# Nanobody substitutions against an Acetobacteraceae PRC-barrel protein

The target was a PRC-barrel domain-containing protein from Acetobacteraceae.

Target sequence: MTLPVLAQQPPDPAAFVGREAFASDGARIGLIRRVVTNRDGVPMGLLIEMEDGAVLVPFQQVSNRQGRVILPLTRDEAEALPRLPARN

Starting nanobody, numbered sequentially along the chain: QVQLQESGGGLVQAGGSLRLSCAASGSSLSDFAVGWYRQAPGKLRELVAAISSGGRTNYADSVKGRFTISRDNAKNTVYLQMNSLKAEDTAVYYCNAQRLDGTILLEYWGQGTQVTVSS

The two are predicted to dock like this:
């Protein structure tokens, strides 16, 4: 069964896990640790490890450009995000 | 189920101050990271300030030195003290609370409070 191009699946956010995330201004943000979901298992965002904890970025506007995962926010915007536990 | 209610918004002259409150009911905020976001007409919603469950604070560069986020877990409330307000601070301000339960996000939003800074 071939899928029509117009019915493309949403990007699989699991494909981002283990990759480095970059800000929209080109700054390196950190390692993408895992996908975070809601109670129904719907992907909500990417948990990205930073120096002093992790931040959650909604994945819907994350792009892959030239082999880099690009976040829809600048470094300063990422620095301001709430910190959540990075592991476990 | 957590419910968040913002208060303290209003009209203020440039250079003035306001204190926003985000009061929670239905569960304690003590394990949540809490953030204030704002959205001005024609702009995307942006993070302004955040405080972790452990009390670490973070700020957008545009508000550093002017805004202070704090939490009072006994009152189940998070505050945003906004000083030296500028016209650019005009927006609807939203409170957001997040915590992780394993890989599951528990996330709640308030309905927003308008802040208008006049010159």
């Amino acid at each position: 069964m071939t899928l029509p191009v117009l019915a493309q699946q949403p990007p699989d956010p699991a494909a981002f896990v283990g990759r480095e995330a970059f800000a929209s201004d080109g700054a390196r943000i950190g390692l993408i640790r895992r996908v975070v979901t809601n109670r129904d298992g719907v992907p909500m965002g990417l948990l990205i490890e930073m120096e002093d904890g992790a931040v959650l970025v909604p994945f819907q506007q994350v792009s892959n450009r030239q082999g880099r995962v690009i976040l829809p926010l600048t470094r300063d915007e990422a620095e301001a995000l709430p910190r959540l536990p990075a592991r476990n | 189920q957590v419910q968040l209610q913002e208060s303290g918004g209003g009209l203020v002259q440039a250079g003035g101050s306001l204190r926003l409150s985000c009061a929670a009911s239905g569960s304690s905020l003590s394990d949540f990271a809490v953030g204030w976001y704002r959205q001005a007409p024609g702009k995307l919603r942006e993070l302004v300030a955040a405080i972790s469950s452990g009390g670490r604070t973070n700020y957008a560069d545009s508000v550093k030195g002017r805004f202070t986020i704090s939490r009072d877990n006994a009152k189940n409330t998070v505050y945003l003290q906004m000083n030296s307000l500028k016209a650019e601070d005009t927006a609807v301000y939203y409170c957001n609370a997040q915590r992780l339960d394993g890989t599951i996000l528990l996330e709640y939003w308030g309905q927003g409070t308008q802040v208008t800074v006049s010159s």

All structures and effects described here came from computation, not from experiment.

## Trial 1: Arg56→Leu and Ile104→Glu

With Arg56→Leu in CDR2 and Ile104→Glu in CDR3, the nanobody was predicted to bind worse than the starting design. Its Arg56 had formed a salt bridge with target Asp52, while sitting near the like-charged target Arg83. Leucine touched both but could not pair with a charge.

Glu104 kept isoleucine's contacts with target Asn38 and Arg39 and added a salt bridge to the latter, while binder Thr103 gained a hydrogen bond to the backbone of target Thr37. These gains may not have made up for the lost Asp52 pairing, though either substitution could have been responsible. The starting design remained the current lead.

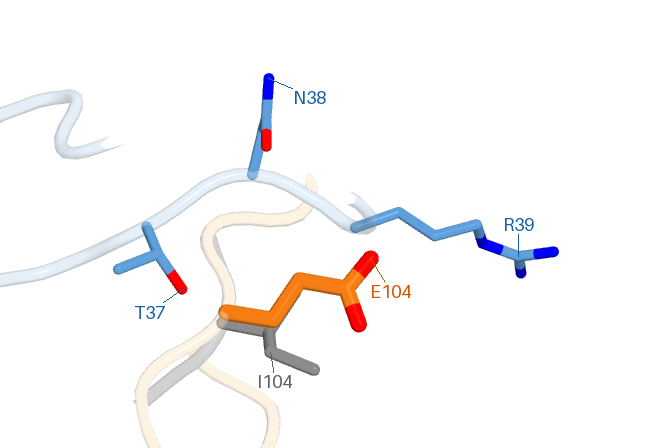
Ile104→Glu beside target Thr37, Asn38 and Arg39, with the old side chain in gray, the new one in orange and target residues in blue. Each close-up shows one of several predicted models, with close polar atoms joined by dashes; the discussion ignores those that don't recur across predictions.

## Trial 2: Leu106→Asp

Leu106→Asp, in CDR3, was predicted to be tolerated, with no real gain. Leucine had only grazed Arg39, on a target loop, and aspartate formed a salt bridge with it. The charges suited each other, but an exposed ion pair competes with water and can be worth little overall. The substitution was not kept.

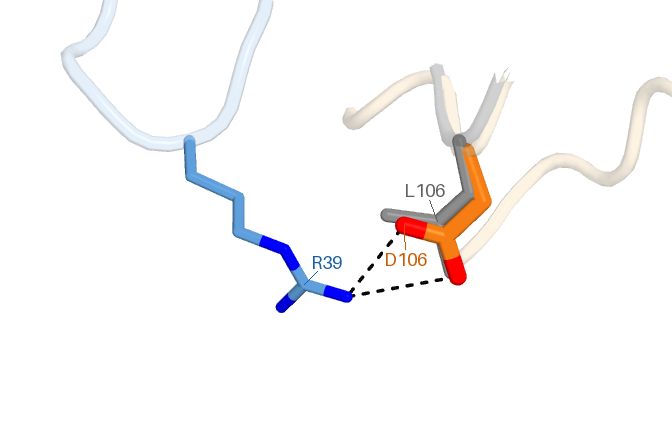
Leu106→Asp beside target Arg39.

## Trial 3: Asn58→Trp and Gln98→Val

The pairing of Asn58→Trp in CDR2 with Gln98→Val in CDR3 was strongly disfavored by the calculation. Asn58 had rested against Ala80 in a target helix, and Gln98 had lain at the fringe of target Leu56, Pro82 and Leu84. The variant could not be placed reliably on the target, so there were no new contacts to interpret. Tryptophan may have been too large for the space beside the helix, but the valine could also have contributed. Both were discarded.

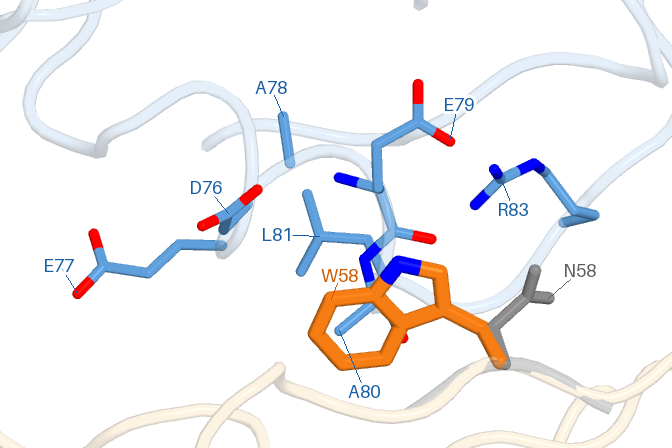
Asn58→Trp laid onto the earlier design's pose, near target residues including Glu79, Ala80 and Leu81.

## Trial 4: Asn58→Val and Leu106→Phe

For Asn58→Val with Leu106→Phe, the predicted effect was sharply negative. The original side chains had met target Ala80 and, faintly, Arg39, and the variant again lacked a trustworthy binding position. Valine is much smaller than tryptophan, so bulk at position 58 alone seemed an incomplete explanation for both results. Its branching next to the backbone may have fitted poorly, or the aromatic ring at 106 may have disturbed CDR3. The current lead stood.

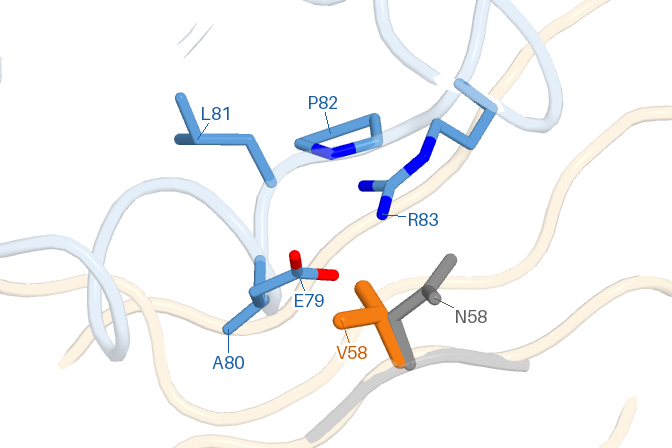
Asn58→Val laid onto the earlier design's pose, beside the target stretch from Glu79 to Arg83.

## Trial 5: Ala50→Met and Arg56→Lys

Two CDR2 substitutions, Ala50→Met and Arg56→Lys, were together predicted to be severely damaging. Ala50 had set its methyl group against target Pro82, and Arg56 had paired with target Asp52. No dependable arrangement of the complex emerged for the variant. Methionine plausibly crowded the proline, while lysine kept the positive charge but gave up arginine's broad hydrogen-bonding head. Their effects could not be separated, and neither was retained.

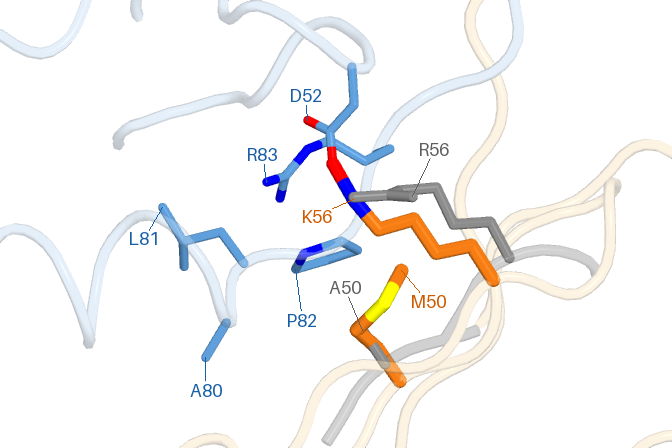
Ala50→Met and Arg56→Lys with target Asp52, Ala80, Leu81, Pro82 and Arg83.

## Trial 6: Tyr59→Gln and Leu105→Phe

Tyr59→Gln in CDR2 and Leu105→Phe in CDR3 gave a design about level with the current lead by the score. Tyr59 had only brushed target Ala80, and glutamine made no lasting contact. Phe105 preserved leucine's contacts with target Val36 and Leu56 and its backbone hydrogen bond to Thr37, and also reached Met44.

Elsewhere, binder Gln98 settled against target Pro82, while binder Ile104 lost touch with target Arg39. The hydrophobic patch seemed to have room for a ring, but the pair offered no net benefit and was left behind.

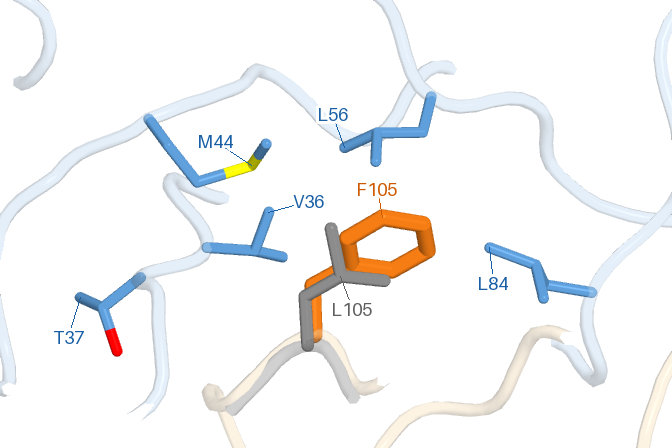
Leu105→Phe among target Val36, Thr37, Met44, Leu56 and Leu84.

## Trial 7: Gln98→Leu

The predicted effect of Gln98→Leu was neutral. Glutamine's glancing contacts with target Leu56, Pro82 and Leu84 gave way to firmer packing against Pro82, and binder Arg56 came to rest against target Arg83. Leucine suited these nonpolar surroundings, but the added contact apparently mattered little. Gln98 stayed.

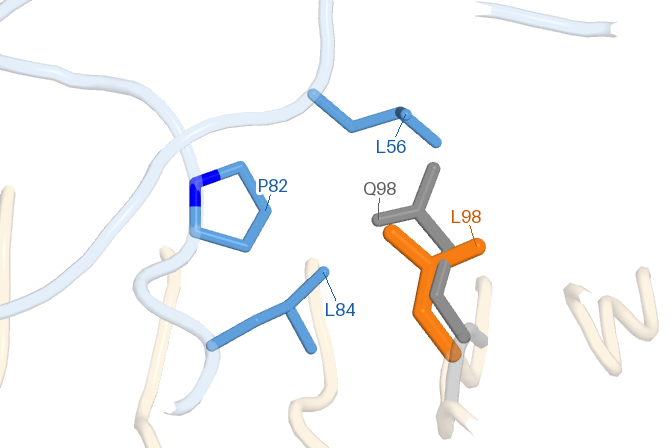
Gln98→Leu near target Leu56, Pro82 and Leu84.

## Trial 8: Thr103→Asn

With Thr103→Asn in CDR3, the nanobody was predicted to bind better. Threonine had engaged the target through a backbone-to-backbone hydrogen bond with Thr37. Asparagine kept that bond and added one to Arg34 on the same target strand.

Its amide reaches farther than threonine's hydroxyl and offers an oxygen well suited to an arginine donor. That probably explained the gain, which came even though binder Leu105 lost its contact with target Val36. This variant became the current lead.

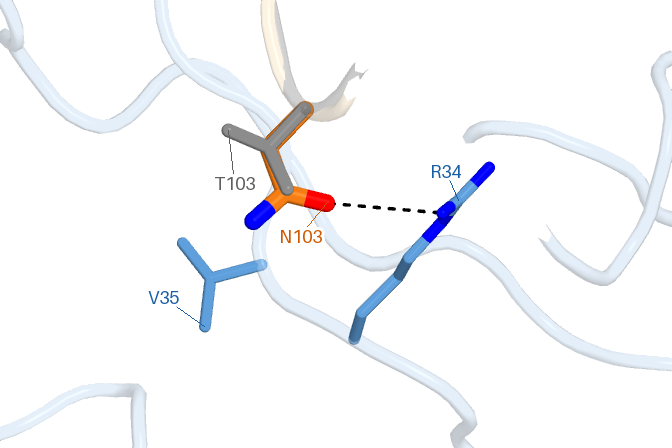
Thr103→Asn next to target Arg34 and Val35.

## Trial 9: Asn103→Ile and Ile104→Phe

Asn103→Ile combined with Ile104→Phe was far inferior by the score. Ile103 maintained the backbone bond to target Thr37, but its hydrocarbon side chain could not hydrogen-bond to Arg34. Phe104 lay against target Arg39, as isoleucine had in the current lead.

Losing the Arg34 bond probably hurt, and placing a greasy group near that charge may have added to the cost. The phenylalanine could have shared the blame, although its contacts did not show how. Asn103 and Ile104 were kept.

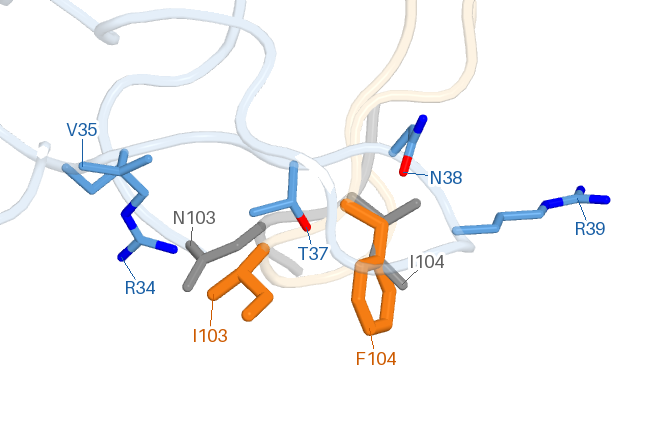
Asn103→Ile and Ile104→Phe along target Arg34, Val35, Thr37, Asn38 and Arg39.

## Trial 10: Leu106→Asp

Leu106→Asp, now made alongside Asn103, was neither favored nor disfavored by the calculation. In the current lead, Leu106 leaned on target Arg39. Aspartate only skimmed that residue and formed no salt bridge this time, suggesting that the pairing was easily made and broken. Nothing was carried forward.

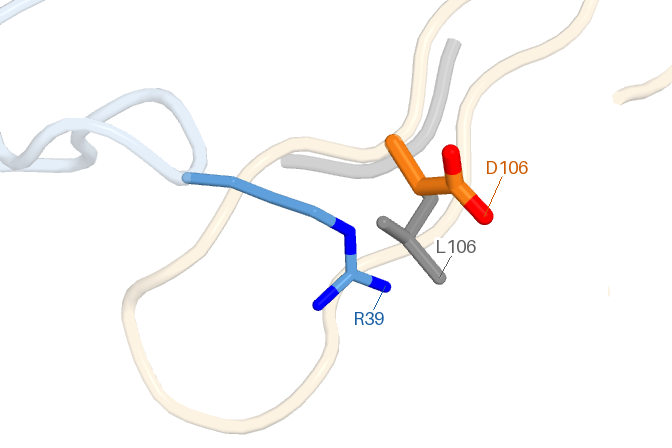
Leu106→Asp with target Arg39.

## Trial 11: Phe32→Tyr and Leu106→Asp

Phe32→Tyr in CDR1, together with Leu106→Asp, was predicted to bind about as well as the current lead. Neither aromatic residue at position 32 had a persistent contact with the target, so the added hydroxyl found no partner there. Asp106 replaced leucine's packing against target Arg39 with a salt bridge, apparently an even exchange. The pair was not adopted.

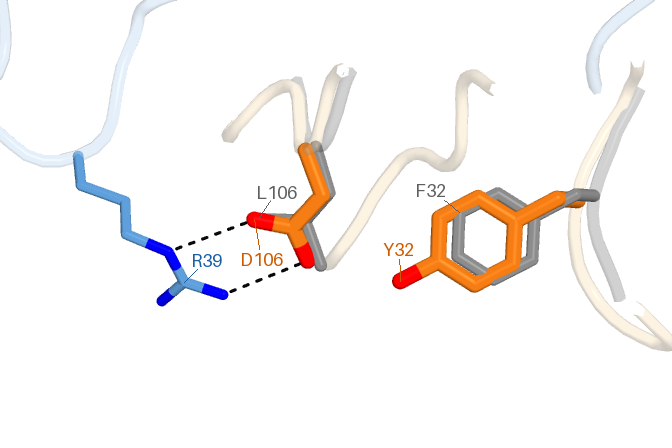
Leu106→Asp and Phe32→Tyr, shown with target Arg39.

## Trial 12: Phe32→Tyr and Glu107→Gln

Combining Phe32→Tyr with Glu107→Gln in CDR3 made essentially no predicted difference. Neither position held on to the target before or after, which probably explained why adding a hydroxyl and removing a charge mattered so little. Binder Leu105 regained its contact with target Val36 without an evident benefit, and the current lead was unchanged.

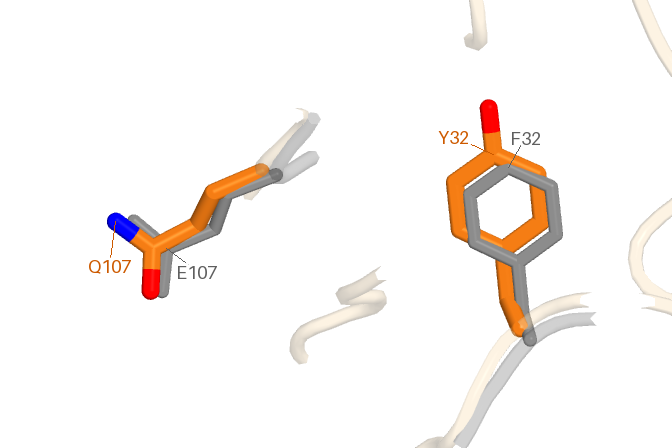
Phe32→Tyr and Glu107→Gln, with no target residue close enough to be drawn.

## Trial 13: Ala50→Arg

On its own, Ala50→Arg was heavily disfavored by the calculation. Alanine had fitted against target Pro82, whereas the arginine variant had no credible placement on the target. A long, charged side chain probably could not be accommodated at this close nonpolar contact. This agreed with the earlier methionine-containing variant and suggested that position 50 needed to stay small. Alanine was retained.

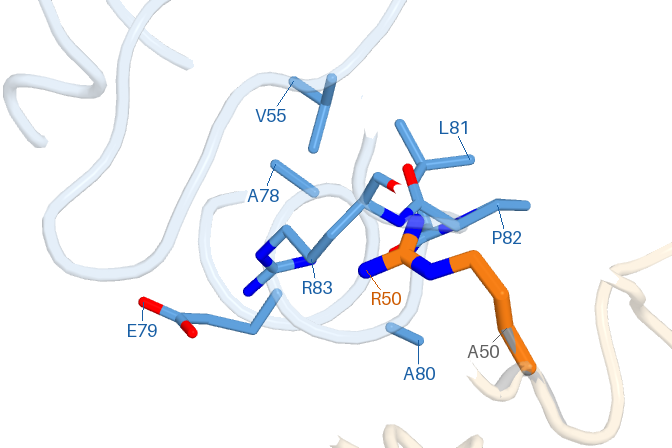
Ala50→Arg laid onto the earlier design's pose, near target residues including Ala80, Leu81, Pro82 and Arg83.

## Trial 14: Ser52→Arg

The CDR2 substitution Ser52→Arg was predicted to bind much worse. The binder's serine had made only slight contact with target Arg83. Arginine formed a salt bridge with target Asp52 and a hydrogen bond to its backbone, but also pressed against the positively charged Arg83.

With binder Arg56 already in this area, another positive charge may have cost more in repulsion and crowding than the new bonds returned. Ser52 stayed in place.

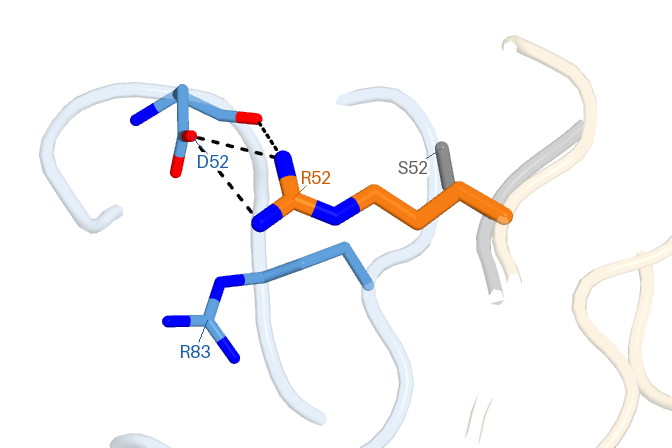
Ser52→Arg with target Asp52 and Arg83.

## Trial 15: Asn58→Gly and Leu106→Asp

Asn58→Gly with Leu106→Asp was predicted to be advantageous. Removing the side chain at 58 left only a faint contact with target Ala80, and Asp106 formed a salt bridge with target Arg39 in place of leucine's packing. Binder Arg56 gained a salt bridge to target Glu79 and a hydrogen bond to its backbone, while binder Asp61 no longer pressed against the like-charged target Asp76.

Leu106→Asp alone had been neutral on this same lead, which pointed to the glycine, either by itself or in concert with the aspartate. It may have made room for Arg56 to reach the target helix, an idea consistent with the poor showing of the tryptophan and valine variants. Both substitutions entered the current lead.

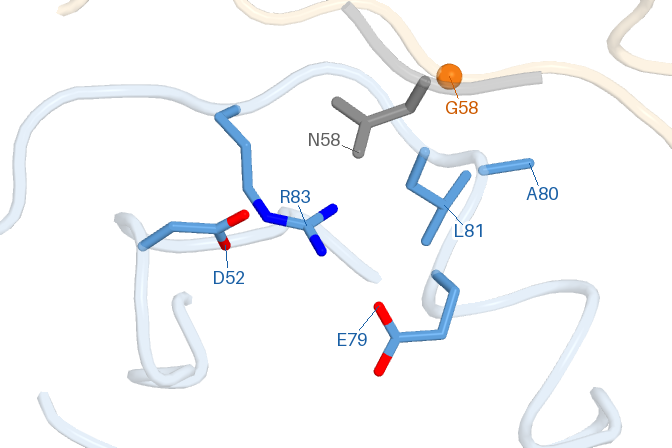
Asn58→Gly near target Asp52, Glu79, Ala80, Leu81 and Arg83.

## Trial 16: Asp101→Asn and Asp106→Pro

The CDR3 pair Asp101→Asn and Asp106→Pro had a strongly negative predicted effect. Asp101 had been on the margin of target Arg39, and Asp106 had been salt-bridged to it. The variant's position on the target was too uncertain to assign contacts. Both negative charges near Arg39 were gone, and proline may also have distorted the backbone beside binder Leu105, which hydrogen-bonded to target Thr37. Both aspartates were kept.

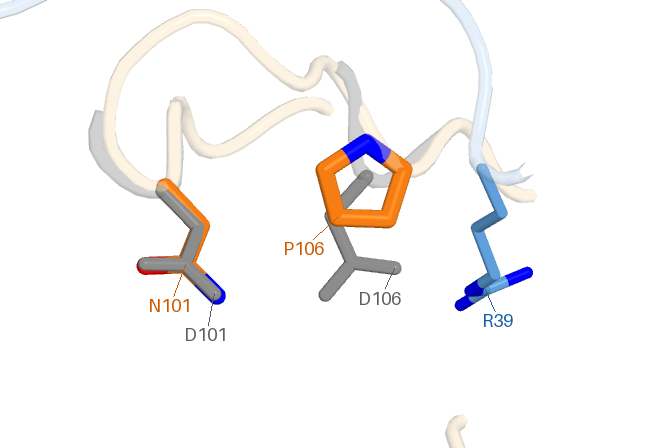
Asp106→Pro and Asp101→Asn near target Arg39.

## Trial 17: Leu105→Phe and Asp106→Gly

Leu105→Phe with Asp106→Gly was inferior to the current lead by the score. Phe105 retained the backbone bond to target Thr37 and the contact with Leu56, and added packing against Val36. Gly106 lost the Arg39 salt bridge and had no stable contact in its place.

Phenylalanine had been tolerated in an earlier pair, making glycine the likelier cause. Since leucine had also served at 106 without a salt bridge, the cost may have come from losing the side chain altogether and loosening the loop. The variant was set aside.

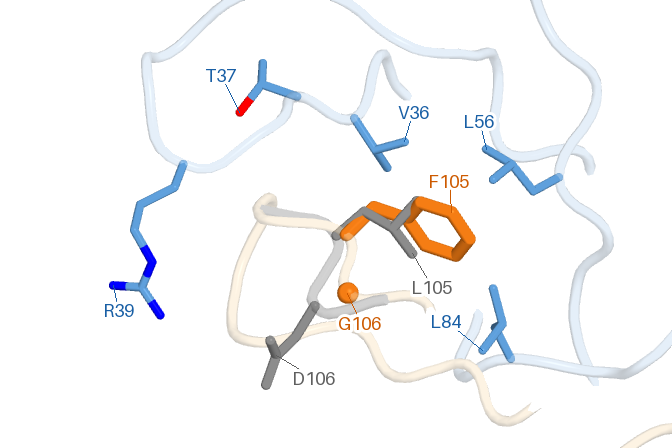
Leu105→Phe and Asp106→Gly with target Val36, Thr37, Arg39, Leu56 and Leu84.

## The final design

The best design came from trial 15 and carried Asn58→Gly, Thr103→Asn and Leu106→Asp. It was predicted to bind far better than the starting nanobody, with a confidently modelled interface.

Final sequence: QVQLQESGGGLVQAGGSLRLSCAASGSSLSDFAVGWYRQAPGKLRELVAAISSGGRTGYADSVKGRFTISRDNAKNTVYLQMNSLKAEDTAVYYCNAQRLDGNILDEYWGQGTQVTVSS

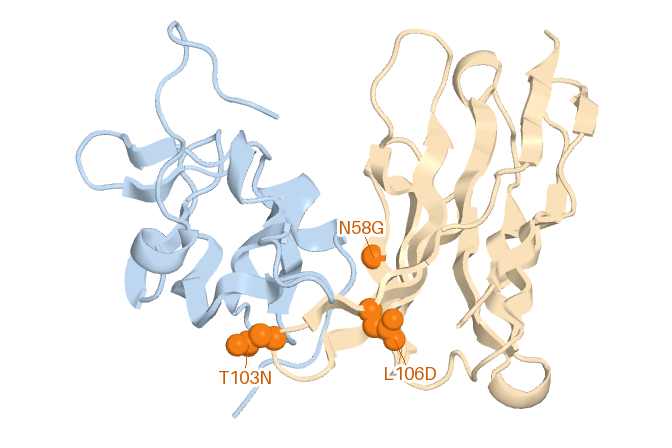
The final complex, with the target in pale blue, the binder in pale orange and the side chains that differ from the start as orange spheres.

## What this target wants from a binder

The predictions favored a CDR3 that hydrogen-bonded to target Thr37 through the backbone at positions 103 and 105, with asparagine at 103 reaching target Arg34. Hydrophobic side chains supported it: binder Leu100, never varied, covered target Val36, Leu47 and Leu84, and binder Leu105 met target Leu56. Binder Ile104 and Asp106 attended to target Arg39, although the aspartate brought no gain by itself.

On the other side, the binder's framework Leu47, also never varied, lay against target Ala80, Leu81 and Pro82. The calculations preferred a small alanine at binder position 50, arginine at 56 to pair with target Asp52 and Glu79, and, in the company of Asp106, glycine at 58.

The clearest things to avoid were arginine at binder positions 50 and 52. Methionine at 50, leucine or lysine at 56, tryptophan or valine at 58, isoleucine at 103, glutamate or phenylalanine at 104, and proline or glycine at 106 were among the substitutions disfavored in pairs, so their individual costs remained uncertain. Extra packing or a new salt bridge did not reliably improve predicted binding, and the gains came with polar contacts that left the existing backbone bonds intact.